Interviewer: The target is an FxLYD domain-containing protein from Enterobacteriaceae: MNLKNIILSTVLSIASCHALAVGNSQIALSNLHVENTPSGTKAIVGYAENKSNSVVKNAYVKFNLLKDGVVIGQTIDTASNLEPGQKWKIQAFINTFNGSPDSFKVTEVKVVN

The starting antibody Fv, numbered sequentially along each chain, is: VH: QVQLQQSGPRLVRPSQTLSLTCAISGDSITNDAYSWSWIRQSPSRGLEWLGRTHVYNGPSNYYAVSVKSRITVNPDTSRNQFTLQLNSVTPEDTALYYCARATRGSGSLAGIAYWGQGTLVTVSS VL: QSALTQPASVSGSPGQSITISCTGTSSDGIFFDFVSWYQQHPDKAPKVLLYDVSFRPSGVSSRFSGSKSGNTASLTISGLQAEDQADYHCSSLSLSNGWVFGGGTKLTVL

The predicted pose of the binder on its target:
Amino acid sequence: MNLKNIILSTVLSIASCHALAVGNSQIALSNLHVENTPSGTKAIVGYAENKSNSVVKNAYVKFNLLKDGVVIGQTIDTASNLEPGQKWKIQAFINTFNGSPDSFKVTEVKVVN
Amino acid sequence: QVQLQQSGPRLVRPSQTLSLTCAISGDSITNDAYSWSWIRQSPSRGLEWLGRTHVYNGPSNYYAVSVKSRITVNPDTSRNQFTLQLNSVTPEDTALYYCARATRGSGSLAGIAYWGQGTLVTVSS
Amino acid sequence: QSALTQPASVSGSPGQSITISCTGTSSDGIFFDFVSWYQQHPDKAPKVLLYDVSFRPSGVSSRFSGSKSGNTASLTISGLQAEDQADYHCSSLSLSNGWVFGGGTKLTVL
């Protein structure tokens, strides 16, 4: 695995650890990692599942974006009307206007009915 | 240099469809770093985001709740442009209409750096 | 009515600092981490000043700065100049409404 692949793996590992500190019993997160689009735009992708027995009217996942341990920005993805057991594919775009983050941390997972 | 050139009628009768076109030069509507929006401005409601489109990985549209039942934003990749259609207009839809390129970022929009010059559309008999 | 509340007007003298607020409620589902600010001179399209609360695009003066606390975002203009006289708009992501704007603030210099 080259250095770029190692960095992507590290980001996923960090995101998995941080899920233990921030969560919501109705929403399960999985496979959070950074992907590049063909233009070089980056996004945090993964899945969120409605684990509850009720429709989730609105939900969101918020992230801090970090460079060398310093928060340099935030990003978010939202979904609506998730039936029990439904997943949404997270795509939280990372802007690069104020630097390029090397990692991310989930800071909030919330349901808003 | 990116430029957004608007065109379309400036007078529309009530109950008709408002239709505007935004032609893009200096960039491509398929550029995955951006999304393409319509915004309007009136004295009574100020700035109002109406909706957006992007084309990468297939067309994807998102509309403001206040107009969702009446609005369509259509990309046209062959002409490098996108259109606004707002059905069943009333005098309350009288406004200065802008098209815009927004950087895709936090919450799918980070900010709107490039705006068209604006088209004042009057809805009256 | 706007989901984001701004003062209708503010004023200041050249050289002073002024602050414009942008306030919502938690029930509106407004994400104050993602507030953008725009400057609009008469008969011109808005120009982005800040996004994501405090991030300034290339070419925007460092006299413009942003912050947030709770459900309030703030734009601060330091070293006020005559050309800062304009309308100022905030915007952010709303969970239920997509992207929303504040009602706007008219800044008068002198």

Designer: Every structure and outcome here is a computed prediction, with nothing measured in a laboratory.

Interviewer: What do heavy-chain (HC) G105F and light-chain (LC) F34W do? HC Gly105 grazes target Phe93, and LC Phe34 lies against target Gln74, Thr75 and Ile76.

Designer: Predicted binding is weaker. The phenylalanine reaches target Thr78 and the tryptophan adds Lys62, but neighbouring LC Asp33 loses target Gln74. The extra bulk may disturb an existing fit.

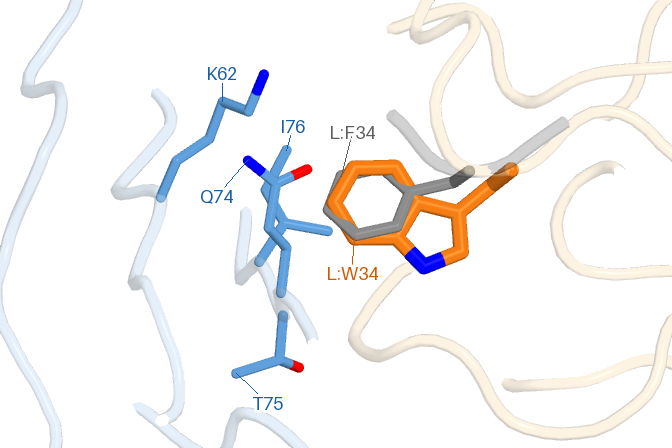
LC F34W beside target Lys62, Gln74 and Ile76, with the old side chain gray, the new orange and the target blue. The close-ups each come from a single predicted structure, whose polar contacts are dashed; the text goes by what most predictions agree on, which may be fewer bonds.

Interviewer: What about HC Y56F with LC F31V and L95F? The old residues touch target Thr37/Pro38, Tyr60/Ile76 and Asn58/Thr78/Val112, respectively.

Designer: This design scores below the parent sequence, the best so far. HC Phe56 loses target Thr37, LC Val31 keeps its partners, and LC Phe95 adds target Tyr60. The missing hydroxyl may matter, but its effect isn't isolated.

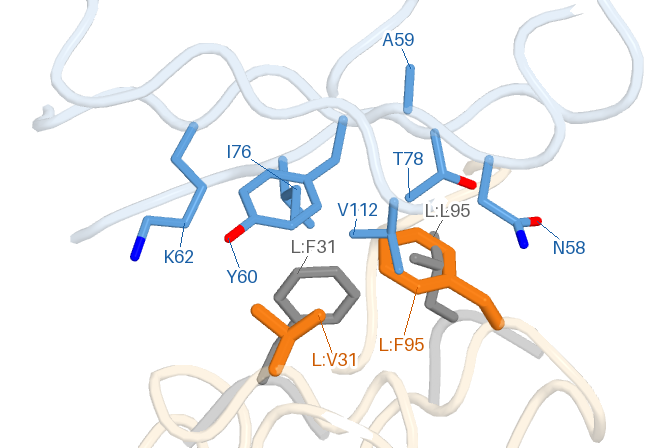
LC L95F and F31V near target Asn58, Tyr60 and Ile76.

Interviewer: And HC Y56I with LC F31W, D33Y and R56H? Beyond the two aromatics just discussed, this replaces LC Asp33, salt-bridged to target Lys62, and LC Arg56, which skims target Asn98.

Designer: Predicted binding is far weaker. The antibody cannot be placed reliably, so contacts offer no explanation, though removing the charge pair is a plausible contributor.

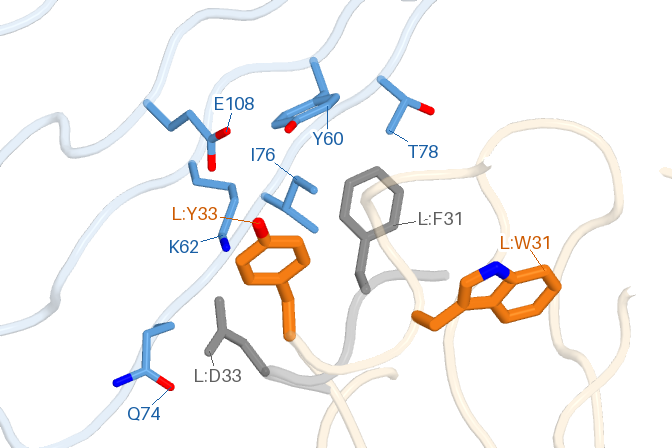
LC D33Y and F31W laid onto the earlier pose, near target Tyr60, Lys62 and Ile76.

Interviewer: How do HC D32Q and S106Y fare? Asp32 hydrogen-bonds to target Thr37 and Ser39, and Ser106 to the backbone of target Gln74.

Designer: They are predicted to impair binding. HC Gln32 keeps target Thr37 and reaches Phe93 but loses Ser39, while HC Tyr106 only brushes target Ile76. The lost hydrogen bonds probably outweigh the new packing.

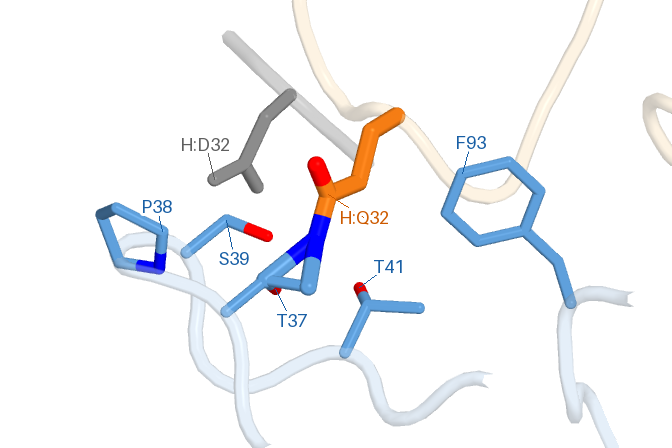
HC D32Q beside target Thr37, Ser39 and Phe93.

Interviewer: HC Asn31 and Gly105 have only glancing contact with target Ser39 and Phe93, respectively. What happens with N31L and G105Y?

Designer: The pair is predicted to be damaging. Neither new side chain settles against the target, and HC Asp32 loses its bond to the backbone of target Ser39, suggesting a disturbed loop.

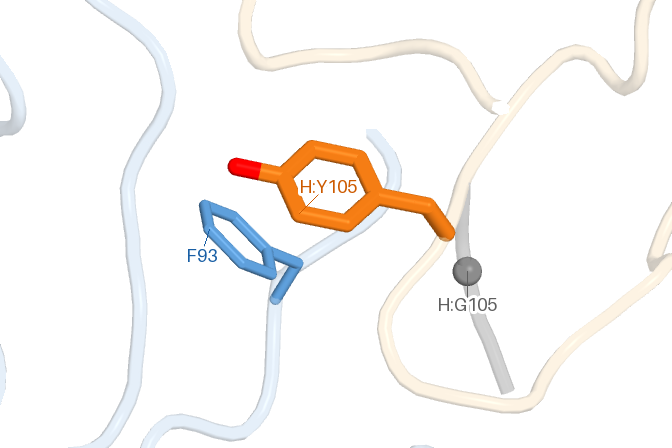
HC G105Y near target Phe93, with the old binder laid onto the new pose.

Interviewer: What of LC F31I and D33H, replacing the ring against target Tyr60 and Ile76 and the acid paired with target Lys62?

Designer: They score below the parent sequence. Isoleucine keeps both partners, but histidine merely rests against the lysine. Being mostly neutral, it is probably a poor substitute for a negative charge.

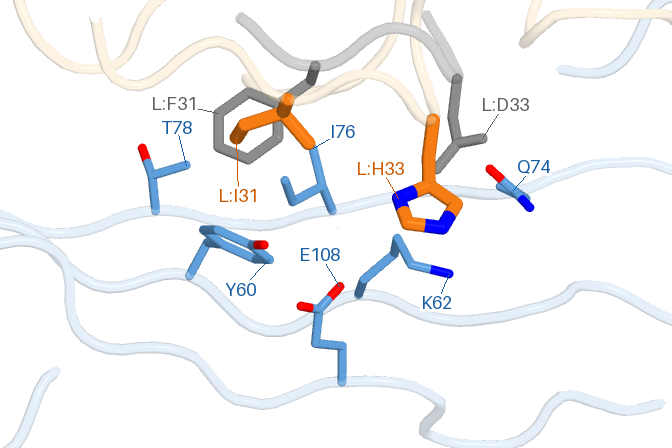
LC F31I and D33H with target Tyr60, Lys62 and Ile76.

Interviewer: Suppose those positions take LC F31W and D33T, while HC D32E lengthens the acid bonded to target Thr37 and Ser39?

Designer: Predicted binding is weaker. HC Glu32 keeps the hydrogen bonds, but LC Trp31 has no stable partner and LC Thr33 cannot form the salt bridge. The light-chain losses seem the likelier cause.

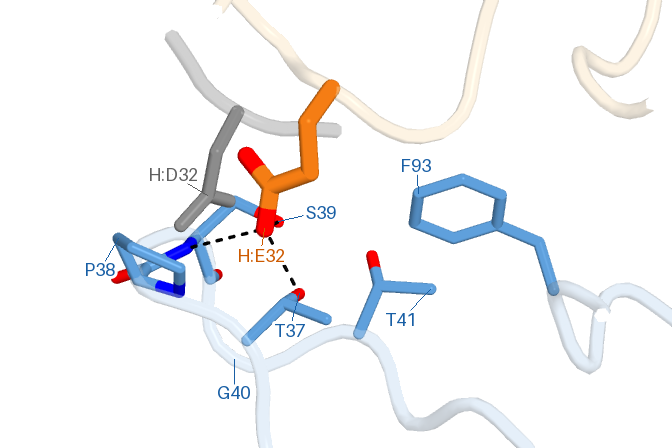
HC D32E near target Thr37, Ser39 and Phe93.

Interviewer: HC N57E, S60R and G111K all replace residues with no lasting target contact. What is the result?

Designer: They are predicted to improve binding, and this becomes the parent sequence. HC Glu57 hydrogen-bonds to target Gln91, HC Arg60 forms a salt bridge with target Asp77, and HC Lys111 lies against target Phe97. Longer side chains apparently bridge gaps, though the credit belongs to the group.

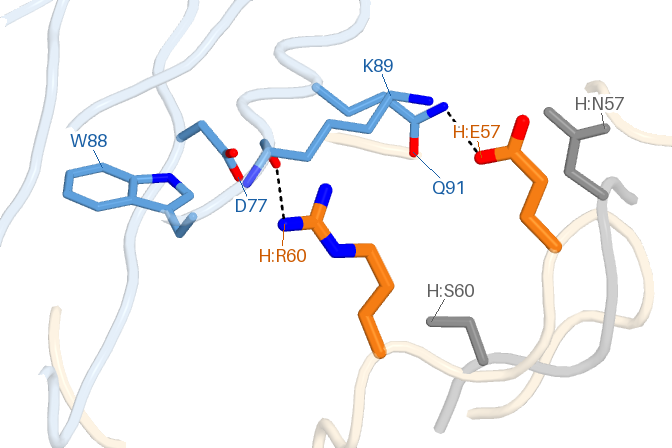
HC S60R and N57E near target Asp77 and Gln91, with the old binder laid onto the new pose.

Interviewer: And HC K111E with LC F31L and F55E? HC Lys111 touches target Phe97, LC Phe31 meets target Tyr60 and Ile76, and LC Phe55 now contacts target Phe97 and Asn98.

Designer: The design scores below its parent. Both glutamates largely give up their contacts, and leucine loses target Ile76. Acids probably suit the hydrophobic ring of target Phe97 poorly.

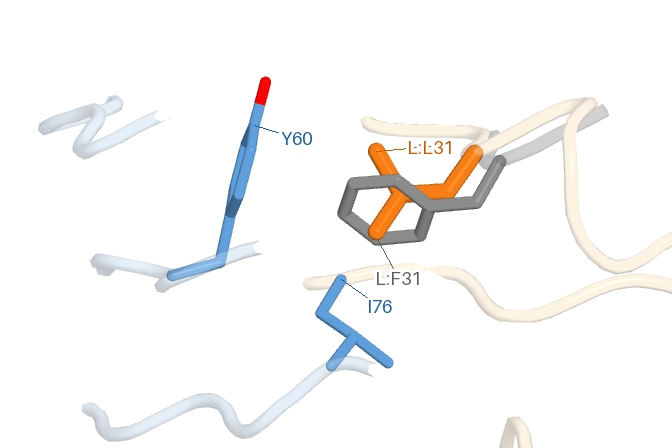
LC F31L beside target Tyr60 and Ile76.

Interviewer: What if those light-chain rings instead take F31L and F55Y, while HC E57G removes the acid bonded to target Gln91?

Designer: That is predicted to be tolerated, scoring about the same, and the parent sequence stays. The hydrogen bond goes, LC Leu31 loses target Ile76, and LC Tyr55 disengages. New backbone bonds from HC Asp32 and Ala33 to target Ser39 and Thr41 may compensate.

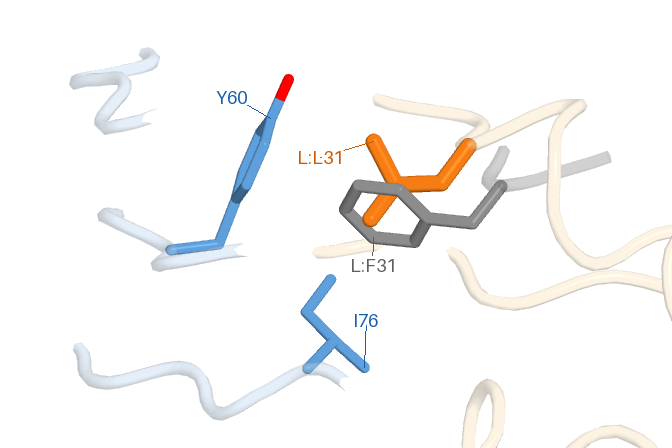
LC F31L with target Tyr60 and Ile76.

Interviewer: How about HC H54Y and R104N with LC S96L and N97L? Only HC Arg104 has steady contacts, with target Gln91, Phe93 and Asn95.

Designer: Predicted binding is stronger, and all four carry forward. HC Tyr54 takes over the bond to target Gln91 and leans on Phe93, a dual role suited to a hydroxyl-bearing ring. HC Asn104 retains target Phe93 and Asn95, LC Leu96 reaches target Val112, and LC Leu97 finds no partner. HC Tyr56 also gains bonds to target Glu35 and Gln91, so the benefit may be distributed.

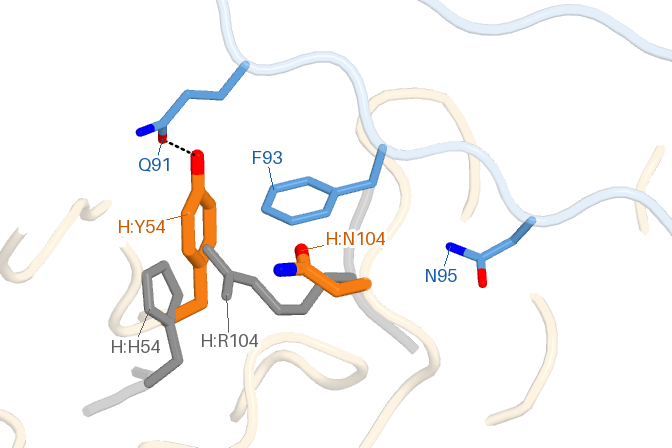
HC R104N and H54Y around target Gln91, Phe93 and Asn95.

Interviewer: HC Thr103 rests against target Asn95, while HC Leu109 has no regular partner. What do T103L and L109A do?

Designer: They are predicted to be advantageous and join the parent sequence. HC Leu103 spans target Asn95 and Phe97, plausibly giving that ring a better hydrophobic neighbour. HC Ala109 stays unengaged, but HC Ser106 and Ser108 gain hydrogen bonds to target Asp77 and Asn95, perhaps because the loop settles differently.

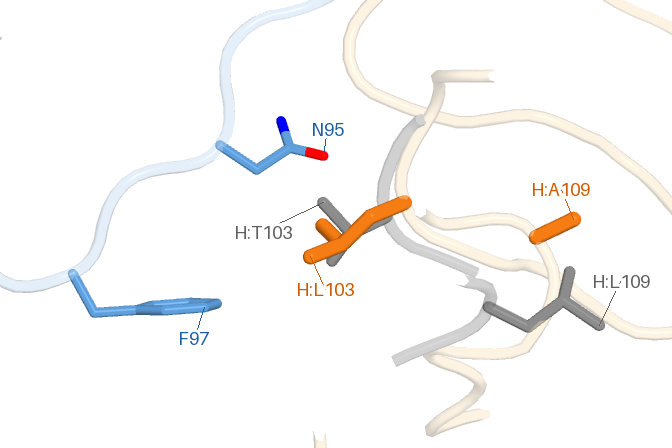
HC T103L and L109A near target Asn95 and Phe97.

Interviewer: What about HC N104R and G105R with LC L95I and L96S? The HC residues adjoin target Phe93. Both leucines touch target Val112, and LC Leu95 also meets target Asn58 and Tyr60.

Designer: This scores far below the parent sequence. The arginines add no contacts, LC Ile95 adds target Thr78, and LC Ser96 loses target Val112. HC Asp32 and Ala33 also lose hydrogen bonds. Reduced hydrophobic cover and a shifted heavy chain could both contribute.

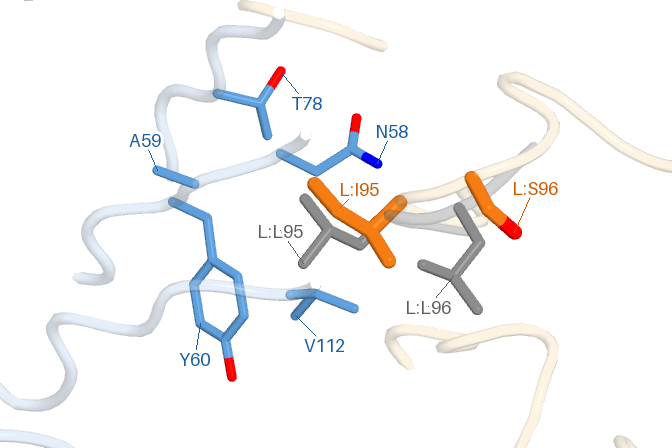
LC L95I and L96S beside target Asn58, Tyr60 and Val112.

Interviewer: And HC Y56T and R60Y with LC L95F? HC Tyr56 contacts target Glu35, Thr37, Pro38, Gln91 and Phe93; HC Arg60 bonds to target Asp77, Lys89 and Gln91; LC Leu95 sits as before.

Designer: They are predicted to impair binding severely. Threonine hardly reaches the target, HC Tyr60 disengages, and LC Phe95 trades target Asn58 for Thr78. Dismantling the network around the second HC binding loop is the likeliest cause.

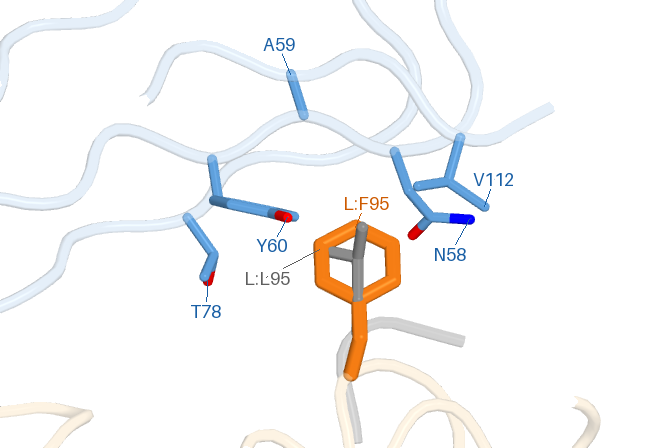
LC L95F near target Tyr60, Thr78 and Val112.

Interviewer: What follows from HC A33G, Y54E and N104R? The Ala33 backbone bonds to target Ser39, Tyr54 engages target Gln91 and Phe93, and Asn104 touches that same ring.

Designer: Predicted binding is weaker. HC Gly33 loses its bond and HC Glu54 both partners, although HC Arg104 keeps the ring contact and adds a backbone bond to target Asn95. Greater flexibility and lost aromatic packing may explain it.

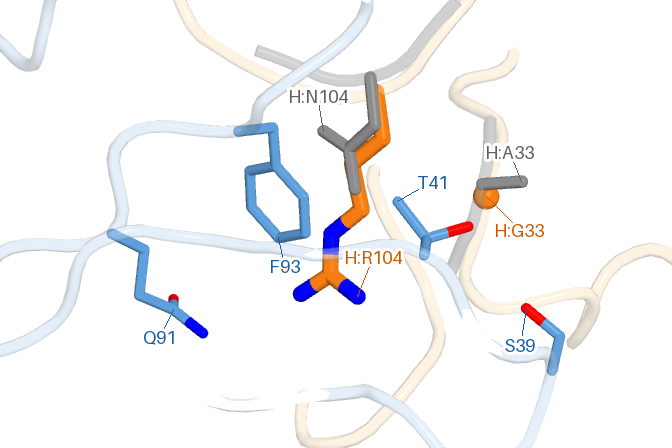
HC N104R and A33G with target Ser39, Thr41 and Phe93.

Interviewer: How do HC E57F and LC D52E fare? HC Glu57 now pairs with target Lys89 while close to the like-charged Glu35, and LC Asp52 grazes target Phe97.

Designer: They are predicted to be very damaging. HC Phe57 contacts target Glu35, Lys89 and Gln91 without a salt bridge, and LC Glu52 only skims target Asn95. Bonds to target Ser80 and Asp77 also disappear elsewhere. Since glycine at HC 57 is tolerated in an earlier combination, bulk may matter as well as charge.

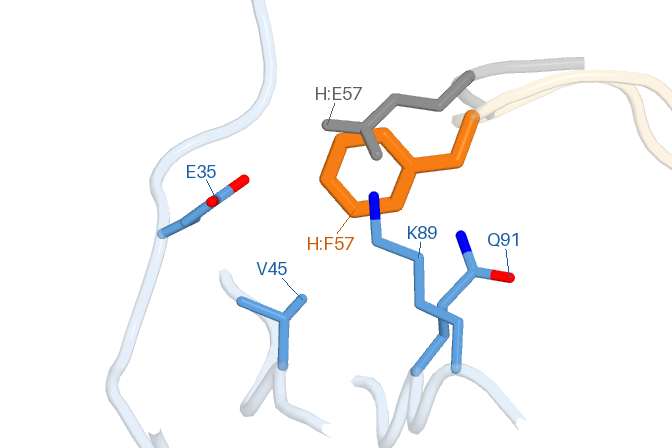
HC E57F among target Glu35, Lys89 and Gln91.

Interviewer: Which design is best overall, and what does this target want?

Designer: The best carries HC H54Y, N57E, S60R, T103L, R104N, L109A and G111K with LC S96L and N97L. Its predicted binding is far stronger than the starting design's: VH: QVQLQQSGPRLVRPSQTLSLTCAISGDSITNDAYSWSWIRQSPSRGLEWLGRTYVYEGPRNYYAVSVKSRITVNPDTSRNQFTLQLNSVTPEDTALYYCARALNGSGSAAKIAYWGQGTLVTVSS VL: QSALTQPASVSGSPGQSITISCTGTSSDGIFFDFVSWYQQHPDKAPKVLLYDVSFRPSGVSSRFSGSKSGNTASLTISGLQAEDQADYHCSSLSLLLGWVFGGGTKLTVL

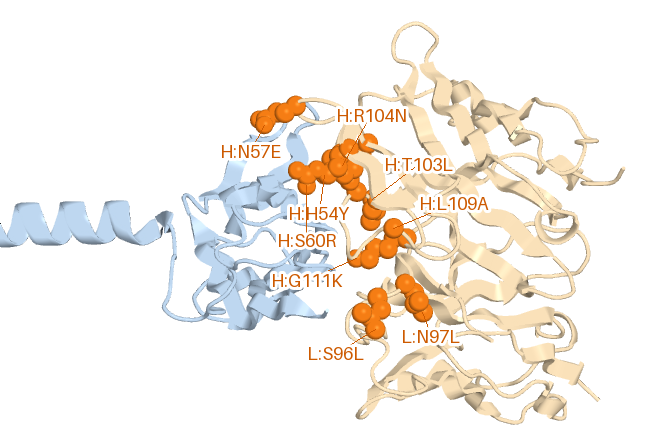
The final complex, with the target pale blue, the binder pale orange and the substituted side chains as orange spheres.

Designer: The predictions favor tyrosines at HC 54 and 56, combining packing and hydrogen bonds around target Gln91 and Phe93. They favor complementary charges: HC Arg60 for target Asp77, LC Asp33 for target Lys62 and, less certainly, HC Glu57 for target Lys89. HC Asp32 supplies hydrogen bonds around target Ser39, and small, polar HC Ser106 supplies one to target Asp77.

Hydrophobic patches appear to want matching side chains: HC Leu103 at target Phe97, LC Phe31 and Phe34 at target Ile76, and LC Leu95 and Leu96 at target Val112. Designs score lower when they enlarge HC Gly105, replace LC Asp33 or HC Tyr56, or put acids against target Phe93 or Phe97. Because every substitution comes in a group, these individual preferences remain inferences.